# Antibody Fv substitutions at a mixed aromatic and charged site

This site asks a binder to cover exposed aromatic side chains on a helical surface while also satisfying the charged and polar groups around them, which are costly to strip of water without a partner. The target is an SprT-like domain-containing protein from Flavobacteriales, and the binder is an antibody Fv. All structures and binding effects here are computed, not measured, and may be mistaken.

Target sequence: MDQNIATYIPEAAQGQIHTLLNDKDLQITVKKDRKTRHGDYRKLKNGGHQITVNASLNPCRFLVTLLHEIAHYHAYQFYGNGIKPHGLEWKQMFQKVLVPGVSRDA

Starting Fv: VH: EVQLVESGGGLVQPGGSLRLSCAASGFTFSSYVMHWVRQAPGKGLEWVASIYSGVGPTSYADSVKGRFTISADTSKNTAYLQMNSLRAEDTAVYYCARTEKFLVSGRTVFVVLYWGQGTLVTVSS VL: DIQMTQSPSSLSASVGDRVTITCRASQSISSDDLAWYQQKPGKAPKLLIYSASRLQSGVPSRFSGSRSGTDFTLTISSLQPEDFATYYCQQRKNNSLLTFGQGTKVELK

Here is the predicted structure of the unmutated complex.
């Protein structure tokens, strides 16, 4: 990871996020002053992947936004090309990554 | 060097159970897709199950759903196949395999690249 | 659920022959989803071709892959003694669903 995101999320979630972001082809960038999107996932031309999340979000909103984008990455990895961005595969993945964070009052 | 070594095969009666292991070395066992693929004697290759190690999702062939369970223990770098309610048609050499990512003209392509040498399961009275 | 129909099921050939094996998908698939494997008796499958036409590292250039619509072809331009084996096509729509062709056994005539 090119940026330390631990300071932006609740302490209770840091272990989970570390596990979900342990891939070398995935970059996380914290951005400022975007008004149209709080987070974003994209595939890069070099075959890598990028997630961006706005720095100004409170820790709980930052976490949920980050998990939303993490679900895109892992859905692509497991279910492959051709899935709809917010289709059944993404929803199933989001439920998998979200449940530990939702069950905690973070 | 990536290596996969299957174990746990043997002779079992119909209706019995068996647990296969796939010990991995040469890589850290998280964020990779692992597969079990079987081959009945004199027959072709048949996909059995997959697991997204470290993330959790699994998938199964229809022929084994409800009877087989794929799992992984990342602390032991090992994947497992729990086989219950075994039938004669489950007799096969069972291979474990790992998907690799290749970069092709700016696209990520997923390929089943690494294979173990297999372990024989015989289901017979 | 995509079926891969491989033909022929077996063939006999001599060293130096050009060998062609065909795998037909039951519906359109991406070339990136198609691979070819070689398997010798008592051994695990070995990757030959990925993305329908890309040669895996260490595989001799006599092996090639091509596509026409839903028909995918593996060609061995000049068969060598070590090429007598069974060949499988494999499609991967995603990592949660894989399908192999039935195999083609290439035997010495």
């Amino acid at each position: 990871m090119d940026q330390n995101i631990a300071t932006y999320i609740p302490e209770a979630a840091q272990g989970q996020i570390h596990t979900l972001l342990n891939d070398k082809d995935l970059q996380i960038t914290v951005k400022k002053d975007r008004k149209t999107r709080h987070g974003d996932y994209r595939k890069l031309k070099n075959g890598g992947h990028q997630i961006t999340v706005n720095a100004s979000l409170n820790p709980c909103r930052f976490l949920v936004t980050l998990l939303h984008e993490i679900a895109h990455y892992h859905a692509y990895q497991f279910y492959g090309n051709g899935i709809k961005p917010h289709g059944l595969e993404w929803k199933q993945m989001f439920q998998k990554v979200l449940v530990p964070g939702v069950s905690r009052d973070a | 060097e990536v290596q996969l070594v299957e174990s746990g095969g043997g002779l079992v009666q119909p209706g019995g159970s068996l647990r296969l292991s796939c010990a991995a070395s040469g890589f850290t066992f998280s964020s990779y897709v692992m597969h079990w693929v079987r081959q009945a004697p004199g027959k072709g290759l048949e996909w059995v199950a997959s697991i997204y190690s470290g993330v959790g999702p699994t998938s199964y062939a229809d022929s084994v759903k409800g009877r087989f369970t794929i799992s992984a223990d990342t602390s032991k770098n090992t994947a497992y196949l729990q086989m219950n309610s075994l039938r004669a048609e489950d007799t096969a050499v069972y291979y474990c395999a790992r998907t690799e990512k290749f970069l092709v003209s700016g696209r990520t392509v997923f390929v089943v690249l690494y294979w173990g040498q297999g372990t024989l399961v015989t289901v017979s009275s | 659920d995509i079926q891969m129909t491989q033909s022929p099921s077996s063939l006999s050939a001599s060293v130096g022959d050009r060998v062609t094996i065909t795998c037909r998908a039951s519906q359109s698939i991406s070339s990136d989803d198609l691979a070819w494997y070689q398997q010798k008796p008592g051994k695990a499958p070995k990757l030959l071709i990925y993305s329908a036409s890309r040669l895996q590292s260490g595989v001799p250039s006599r092996f090639s892959g091509s596509r026409s619509g839903t028909d995918f072809t593996l060609t061995i331009s000049s068969l060598q003694p070590e090429d007598f084996a069974t060949y499988y096509c494999q499609q991967r729509k995603n990592n949660s669903l894989l399908t192999f062709g039935q195999g083609t056994k290439v035997e010495l005539k």

Numbering is sequential along each chain, not by an antibody scheme. Binder residues are labelled heavy or light, and all others belong to the target. Each variant is made from and compared with the working design, the best so far.

## Heavy Pro57Trp

Heavy Pro57, in CDR-H2, rests against the target's helical residues Phe78 and Met93. Our model suggests that heavy Pro57Trp leaves recognition of the target about the same, and it is not kept.

The indole retains both contacts and reaches Gln92 and Lys96. However, the pose shifts and other contacts are traded, with the salt bridge from heavy Lys101 to Asp25 among those lost. Gains and losses plausibly cancel.

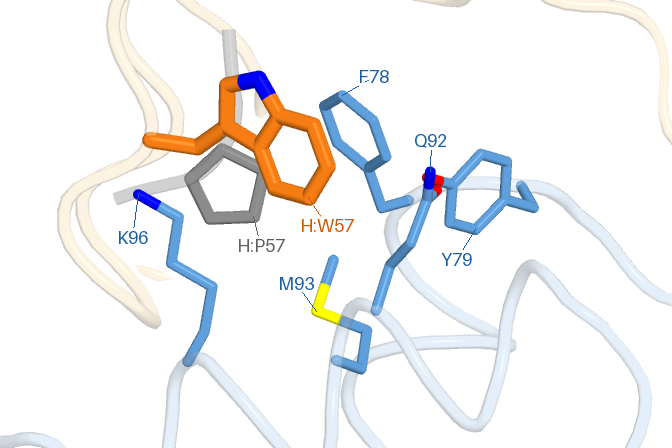
Heavy Pro57Trp, with the old side chain gray, the new one orange, and target Phe78, Gln92, Met93 and Lys96 blue. Throughout, dashed lines are the polar contacts of just the one model drawn; the text goes by what most predictions agree on, which may be fewer bonds.

## Heavy Ser59Asn/Thr108Val

Heavy Ser59, in CDR-H2, grazes Phe78. Heavy Thr108, in CDR-H3, hydrogen-bonds to the Gly47 backbone and, through its own backbone, to Tyr76. The double substitution is predicted to compromise affinity severely and is set aside.

The model cannot place this variant reliably. Valine lacks the threonine hydroxyl, which offers one explanation, but this comparison does not separate the two changes.

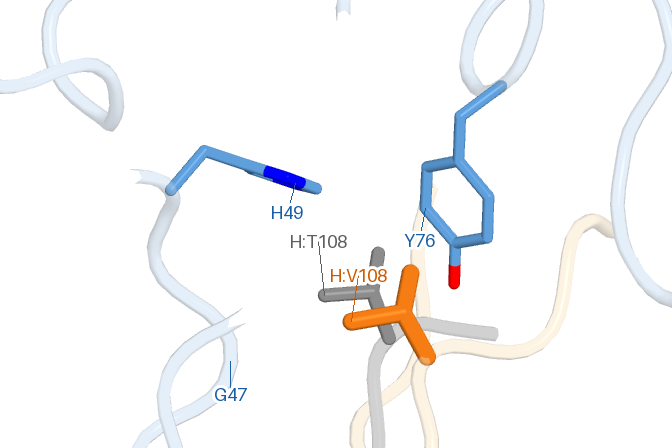
Heavy Thr108Val beside target Gly47, His49 and Tyr76.

## Heavy Lys101Gln

Heavy Lys101, in CDR-H3, forms a salt bridge with Asp25 in a target loop. With glutamine here, predicted binding worsens, so lysine stays.

No dependable structure emerges. A shorter, neutral amide probably suits this acidic neighborhood less well, although heavy Pro57Trp shows that losing the bridge need not bring a net penalty.

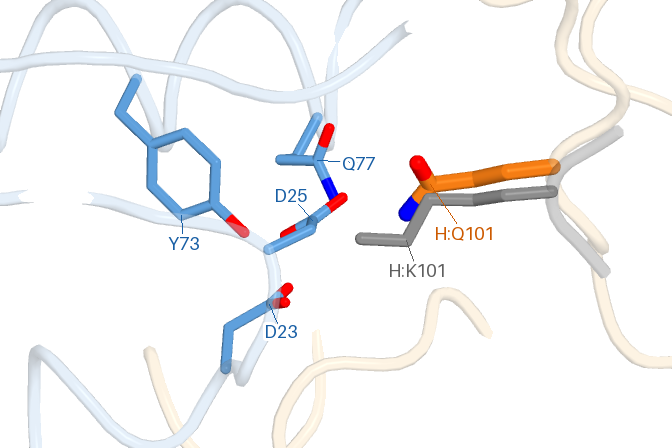
Heavy Lys101Gln with target Asp23, Asp25, Tyr73 and Gln77.

## Heavy Ser59Gly

Glycine removes the side chain of heavy Ser59, which only brushes Phe78. After this substitution, the modelled complex is about as stable as before, and the working design is unchanged.

Glycine makes no persistent target contact, and the backbone hydrogen bond from heavy Thr108 to Tyr76 disappears. The serine side chain appears to contribute little.

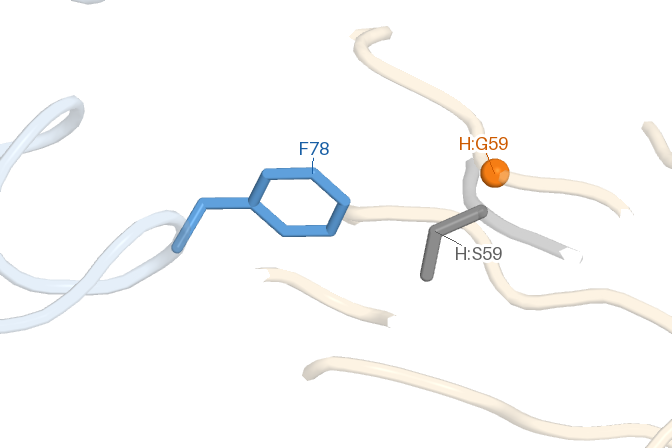
Heavy Ser59Gly near target Phe78.

## Heavy Gly106His/light Lys93Tyr

Heavy Gly106, in CDR-H3, skims Leu44, Lys45 and Gly47, while light Lys93, in CDR-L3, has no lasting target contact. This variant is expected to lose affinity and is dropped.

Its pose is too uncertain to interpret. Histidine might crowd the target or restrict a loop that needs glycine, but the light-chain change could also be responsible.

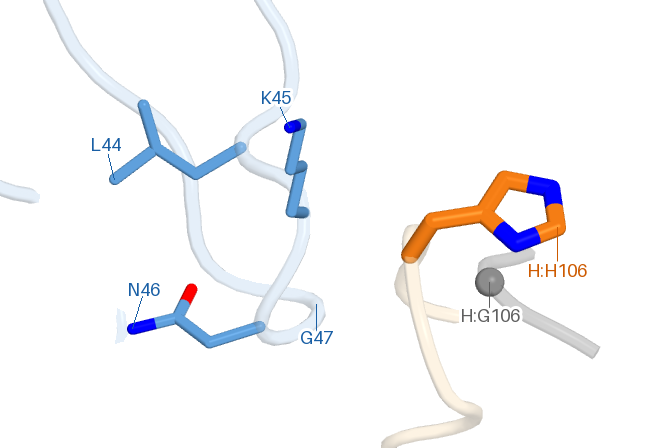
Heavy Gly106His with target Leu44, Lys45, Asn46 and Gly47.

## Heavy Thr108Val

Valine now replaces heavy Thr108, the hydrogen-bond partner of Gly47 and Tyr76, on its own. Our model suggests that this hinders recognition, and threonine remains.

No reliable pose is obtained. Since the two side chains are similar in size, the missing hydroxyl is the likely cause. The loss is smaller than for heavy Ser59Asn/Thr108Val, suggesting that asparagine adds a cost in that pairing.

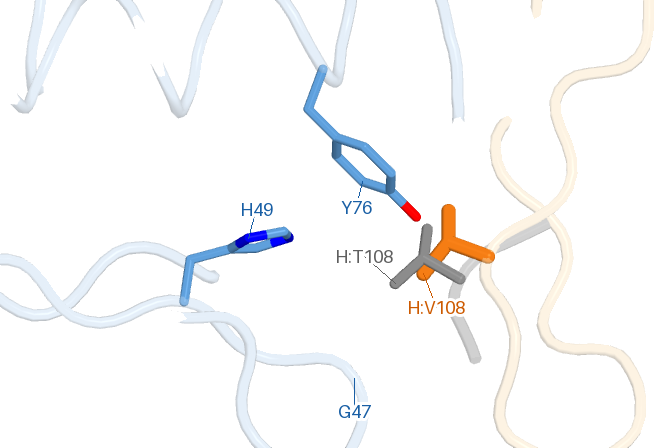
Heavy Thr108Val and target Gly47, His49 and Tyr76.

## Heavy Lys101Arg/Thr108Leu

Two polar CDR-H3 residues change together: heavy Lys101, paired with Asp25, and heavy Thr108, bonded to Gly47 and Tyr76. The substitutions sharply reduce computed affinity, and neither is kept.

The binding geometry is unresolved. Leucine, like valine, offers no side-chain hydrogen bond, which may explain part of the loss. Arginine preserves the charge, but its own effect is unknown.

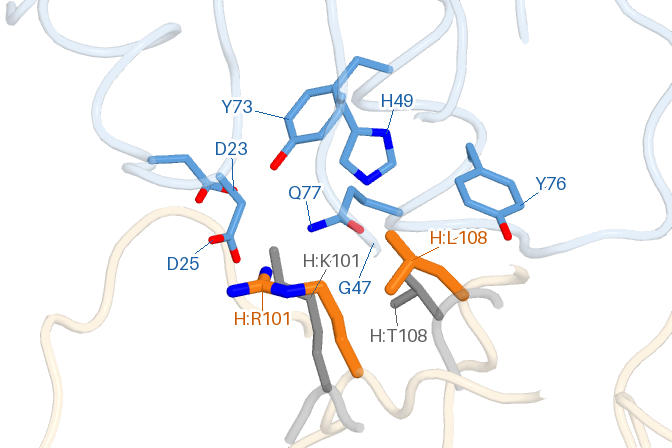
Heavy Lys101Arg/Thr108Leu with target Asp25, Gly47, His49, Tyr76 and Gln77.

## Heavy Pro57Ala

Alanine replaces the ring of heavy Pro57, which lies against Phe78 and Met93. Here predicted binding improves, and the variant becomes the working design.

Alanine contacts Phe78 and Lys96. Heavy Lys101 trades its Asp25 salt bridge for a hydrogen bond to Gln77, and heavy Tyr52 leaves Met93. Heavy Thr108 loses its bond to Gly47 but gains packing against Tyr76 and a backbone bond to Asn81. A small residue free of proline's constraint may let the interface settle in a way that bulky tryptophan does not.

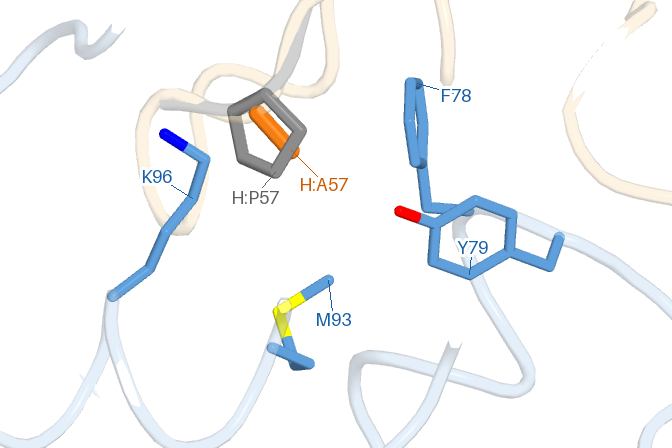
Heavy Pro57Ala among target Phe78, Tyr79, Met93 and Lys96.

## Heavy Ser50Glu

Heavy Ser50, in CDR-H2, makes only marginal contact with Phe78. Owing to heavy Ser50Glu, the modelled complex weakens, and serine is retained.

Glutamate lies against Phe78, and light Asn94 and light Asn95 gain contacts, while heavy Lys101 loses its bond to Gln77. Desolvating a carboxylate beside a phenyl ring probably costs more than the added contacts return.

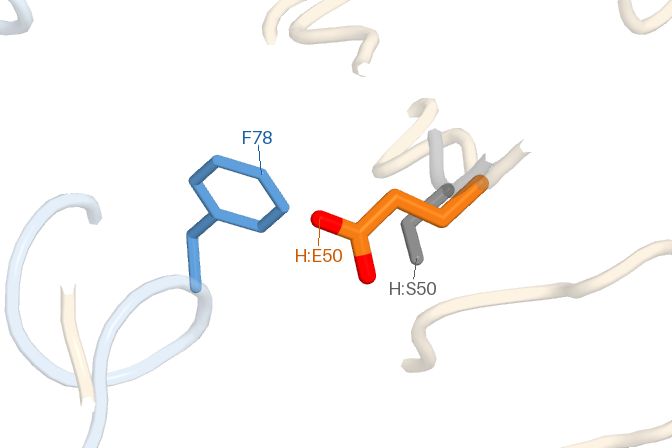
Heavy Ser50Glu next to target Phe78.

## Heavy Thr108Glu/Leu113Gly

Heavy Thr108 now sits against Tyr76 and hydrogen-bonds with it and Asn81. Heavy Leu113, also in CDR-H3, makes no consistent target contact. For this pair, the predicted outcome is a gain of affinity, and both substitutions are carried forward.

Glutamate fits against Gly47 and Tyr76 and hydrogen-bonds to His49 and Tyr76, while the heavy Lys101 salt bridge to Asp25 returns. These interactions seem to outweigh the glutamate's closeness to that same negative aspartate. Heavy Gly113 stays out of steady contact but could alter the loop's shape, so the credit cannot be divided.

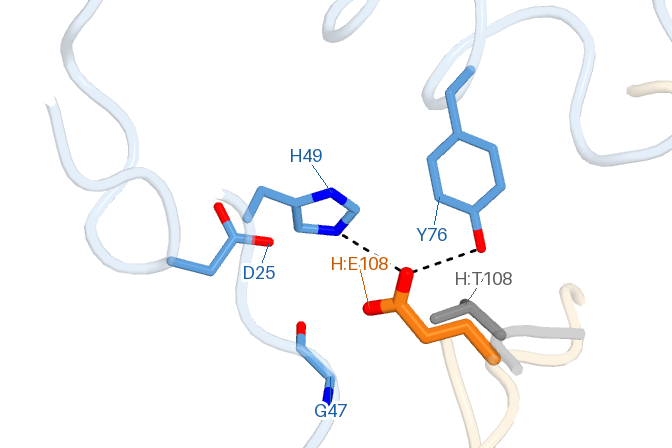
Heavy Thr108Glu with target Asp25, Gly47, His49 and Tyr76.

## Light Ser96Pro

Light Ser96 meets Phe78 from CDR-L3. The proline variant is expected to gain affinity and becomes the working design.

Proline keeps that contact, heavy Ser59 closes onto Phe78, and the heavy Gly56 backbone gains a hydrogen bond to Lys96. A nonpolar ring probably suits the aromatic surface better than a hydroxyl does, and it may also stiffen the loop.

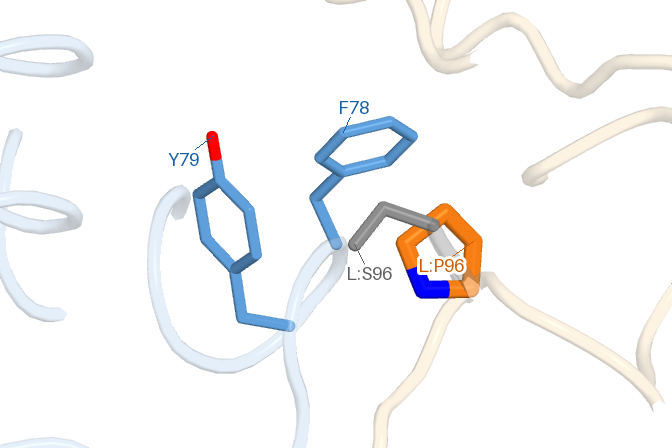
Light Ser96Pro beside target Phe78 and Tyr79.

## Heavy Gly54Lys/Gly56Asp

In CDR-H2, heavy Gly54 and heavy Gly56 use their backbones to hydrogen-bond with Arg104 and Lys96, respectively. Our model suggests that the charged replacements enhance recognition, and both are adopted.

In place of the Arg104 bond, lysine runs along Thr19 and His74, hydrogen-bonds to the Asn22 backbone and forms a salt bridge with Asp23. Aspartate retains the backbone bond to Lys96. Each new charge lies near an opposite one on the target, a plausible benefit, though neither substitution is tested alone.

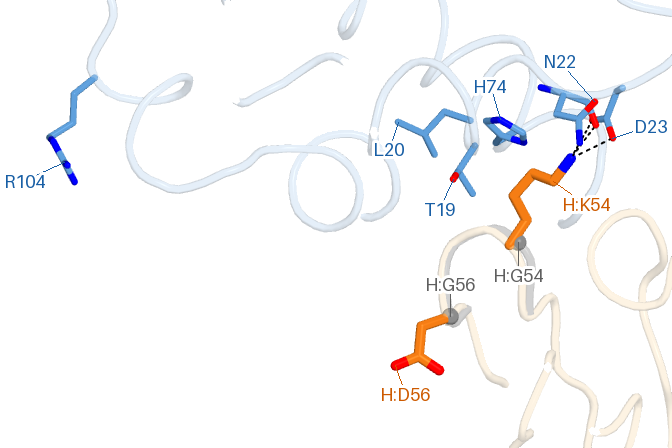
Heavy Gly54Lys/Gly56Asp with target Thr19, Asn22, Asp23, His74 and Arg104.

## Heavy Ser59Arg

Heavy Ser59 now rests on Phe78. The arginine substitution is predicted to leave affinity about where it is, and it is not adopted.

Arginine contacts Phe78 and Tyr79 and hydrogen-bonds to Tyr79 and Gln92. The cost of ordering and partly desolvating a long, charged side chain may offset these additions.

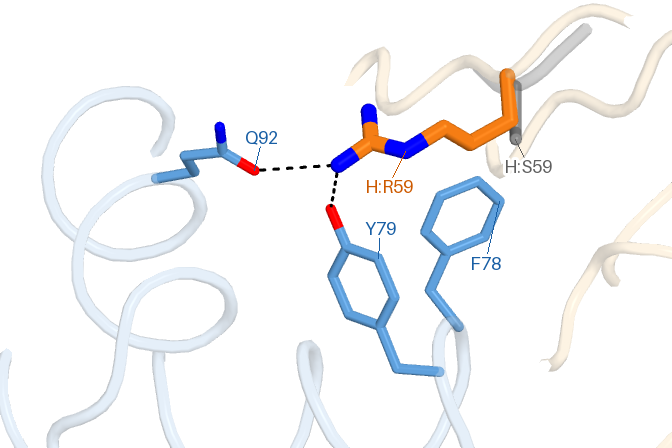
Heavy Ser59Arg near target Phe78, Tyr79 and Gln92.

## Heavy Ser31Thr/Phe110Leu

Heavy Ser31, in CDR-H1, hydrogen-bonds to Asp23, and heavy Phe110, in CDR-H3, covers Tyr76, Gln77 and Gly80. With both replaced, computed binding worsens, and the pair is discarded.

Threonine only grazes Asn22 and Asp23, and leucine no longer reaches Gly80. Heavy Lys54 also loses its salt bridge to Asp23. Although both changes are conservative, poorer engagement of Asp23 and reduced packing could each contribute.

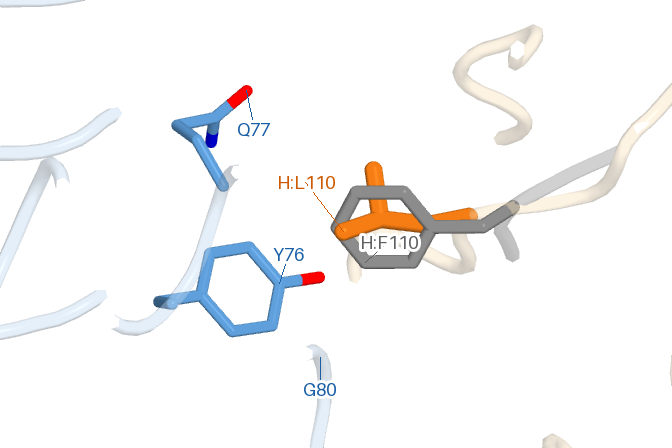
Heavy Phe110Leu with target Tyr76, Gln77 and Gly80.

## Heavy Leu103Gln

Heavy Leu103, in CDR-H3, leans on the target loop residue Asn46. With glutamine in its place, the complex is predicted to hold much as before, and leucine stays.

Glutamine makes only glancing contact with Asn46 and Gly47, suggesting that packing at this position matters little.

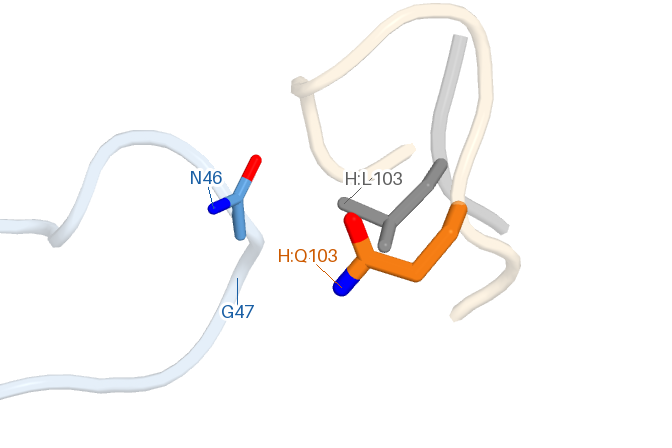
Heavy Leu103Gln beside target Asn46 and Gly47.

## Heavy Lys101Arg/Glu108Thr

Heavy Lys101 engages Asp25 and Gln77, while heavy Glu108 contacts Gly47, His49 and Tyr76. The predicted outcome of replacing both is a loss of affinity, so the working design stands.

Arginine reproduces both lysine interactions. Threonine still touches Tyr76 and makes a backbone bond to Asn81, but lacks the hydrogen bonds to His49 and Tyr76. Their loss is a plausible cause, although a cost from arginine cannot be excluded.

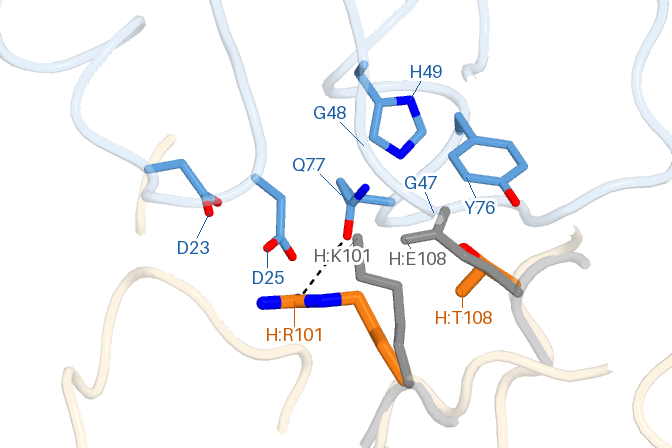
Heavy Lys101Arg/Glu108Thr among target Asp25, Gly47, His49, Tyr76 and Gln77.

## Heavy Tyr52Val/Ser59Arg

Heavy Tyr52, in CDR-H2, spans His74, Gln77 and Phe78 and hydrogen-bonds to His74. Heavy Ser59 adjoins Phe78. This variant is expected to lose a great deal of affinity and is not kept.

Valine reaches only Phe78, arginine touches Phe78 and Tyr79, and heavy Ala57 parts from Lys96. Because heavy Ser59Arg alone is roughly neutral in the same working design, removal of the tyrosine ring and hydroxyl is the likely cause.

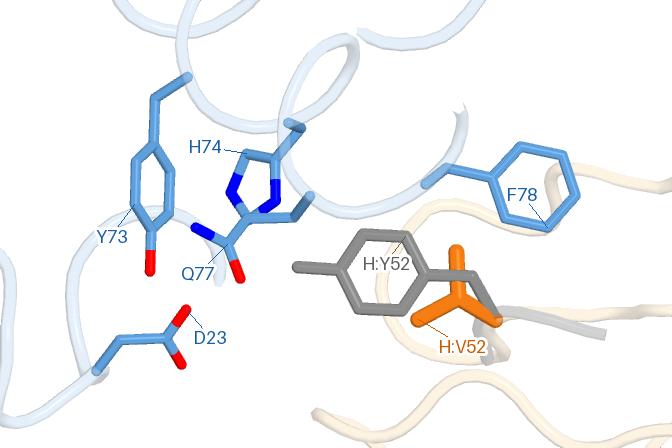
Heavy Tyr52Val with target His74, Gln77 and Phe78.

## Heavy Val55Tyr/Asp56Glu

In CDR-H2, heavy Val55 sits against His74 and Met93, and the heavy Asp56 backbone bonds to Lys96. Our model suggests that enlarging both residues hinders recognition, and neither change is retained.

Tyrosine adds contacts with Leu20, Lys96 and Val97 and a hydrogen bond to the Met93 backbone, while glutamate preserves the Lys96 bond. The contacts do not explain the loss.

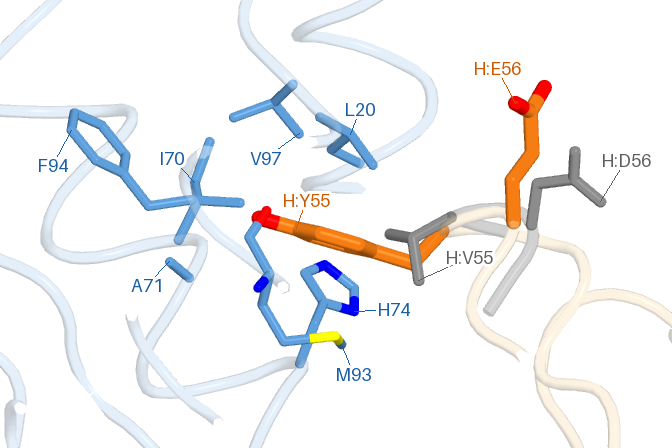
Heavy Val55Tyr/Asp56Glu with target Leu20, His74, Met93 and Val97.

## Heavy Gly54Lys/Gly56Asp/Pro57Ala/Thr108Glu/Leu113Gly with light Ser96Pro

The best design overall carries these six substitutions. Its predicted binding is far better than that of the starting Fv, and its interface is modelled with confidence.

Final Fv: VH: EVQLVESGGGLVQPGGSLRLSCAASGFTFSSYVMHWVRQAPGKGLEWVASIYSKVDATSYADSVKGRFTISADTSKNTAYLQMNSLRAEDTAVYYCARTEKFLVSGREVFVVGYWGQGTLVTVSS VL: DIQMTQSPSSLSASVGDRVTITCRASQSISSDDLAWYQQKPGKAPKLLIYSASRLQSGVPSRFSGSRSGTDFTLTISSLQPEDFATYYCQQRKNNPLLTFGQGTKVELK

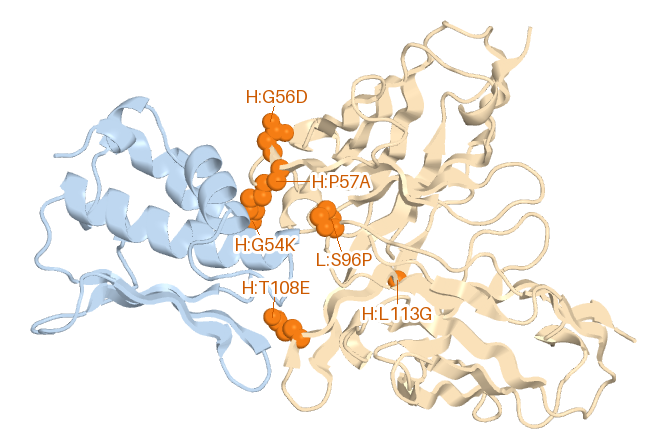
The whole final complex, with the target pale blue, the binder pale orange and side chains that differ from the start as orange spheres.

The predictions favor a binder that surrounds target Phe78 with compact, uncharged side chains, namely heavy Val33, heavy Ala57, heavy Ser59 and light Pro96. Aromatic residues cover the adjoining helix surface, with heavy Tyr52 across His74, Gln77 and Phe78 and heavy Phe110 over Tyr76 and Gln77. The evidence is firmer for the tyrosine. Heavy Val55 supplies a small hydrophobic contact with His74 and Met93.

Around this core, the predictions favor matched polar groups: positive side chains at heavy 54 and heavy 101 facing Asp23 and Asp25, a small hydrogen-bond donor at heavy 31, and a hydrogen-bonding side chain at heavy 108, where glutamate reaches His49 and Tyr76. Several of these preferences rest on paired substitutions and remain tentative.

The predictions disfavor a carboxylate against Phe78 at heavy 50, a neutral amide at heavy 101, an aliphatic residue at heavy 108 and loss of the tyrosine at heavy 52. Larger side chains at heavy 55, heavy 57 and heavy 59 add contacts, yet none of the variants carrying them improves predicted binding, so suitable chemistry appears to matter more here than extra contact.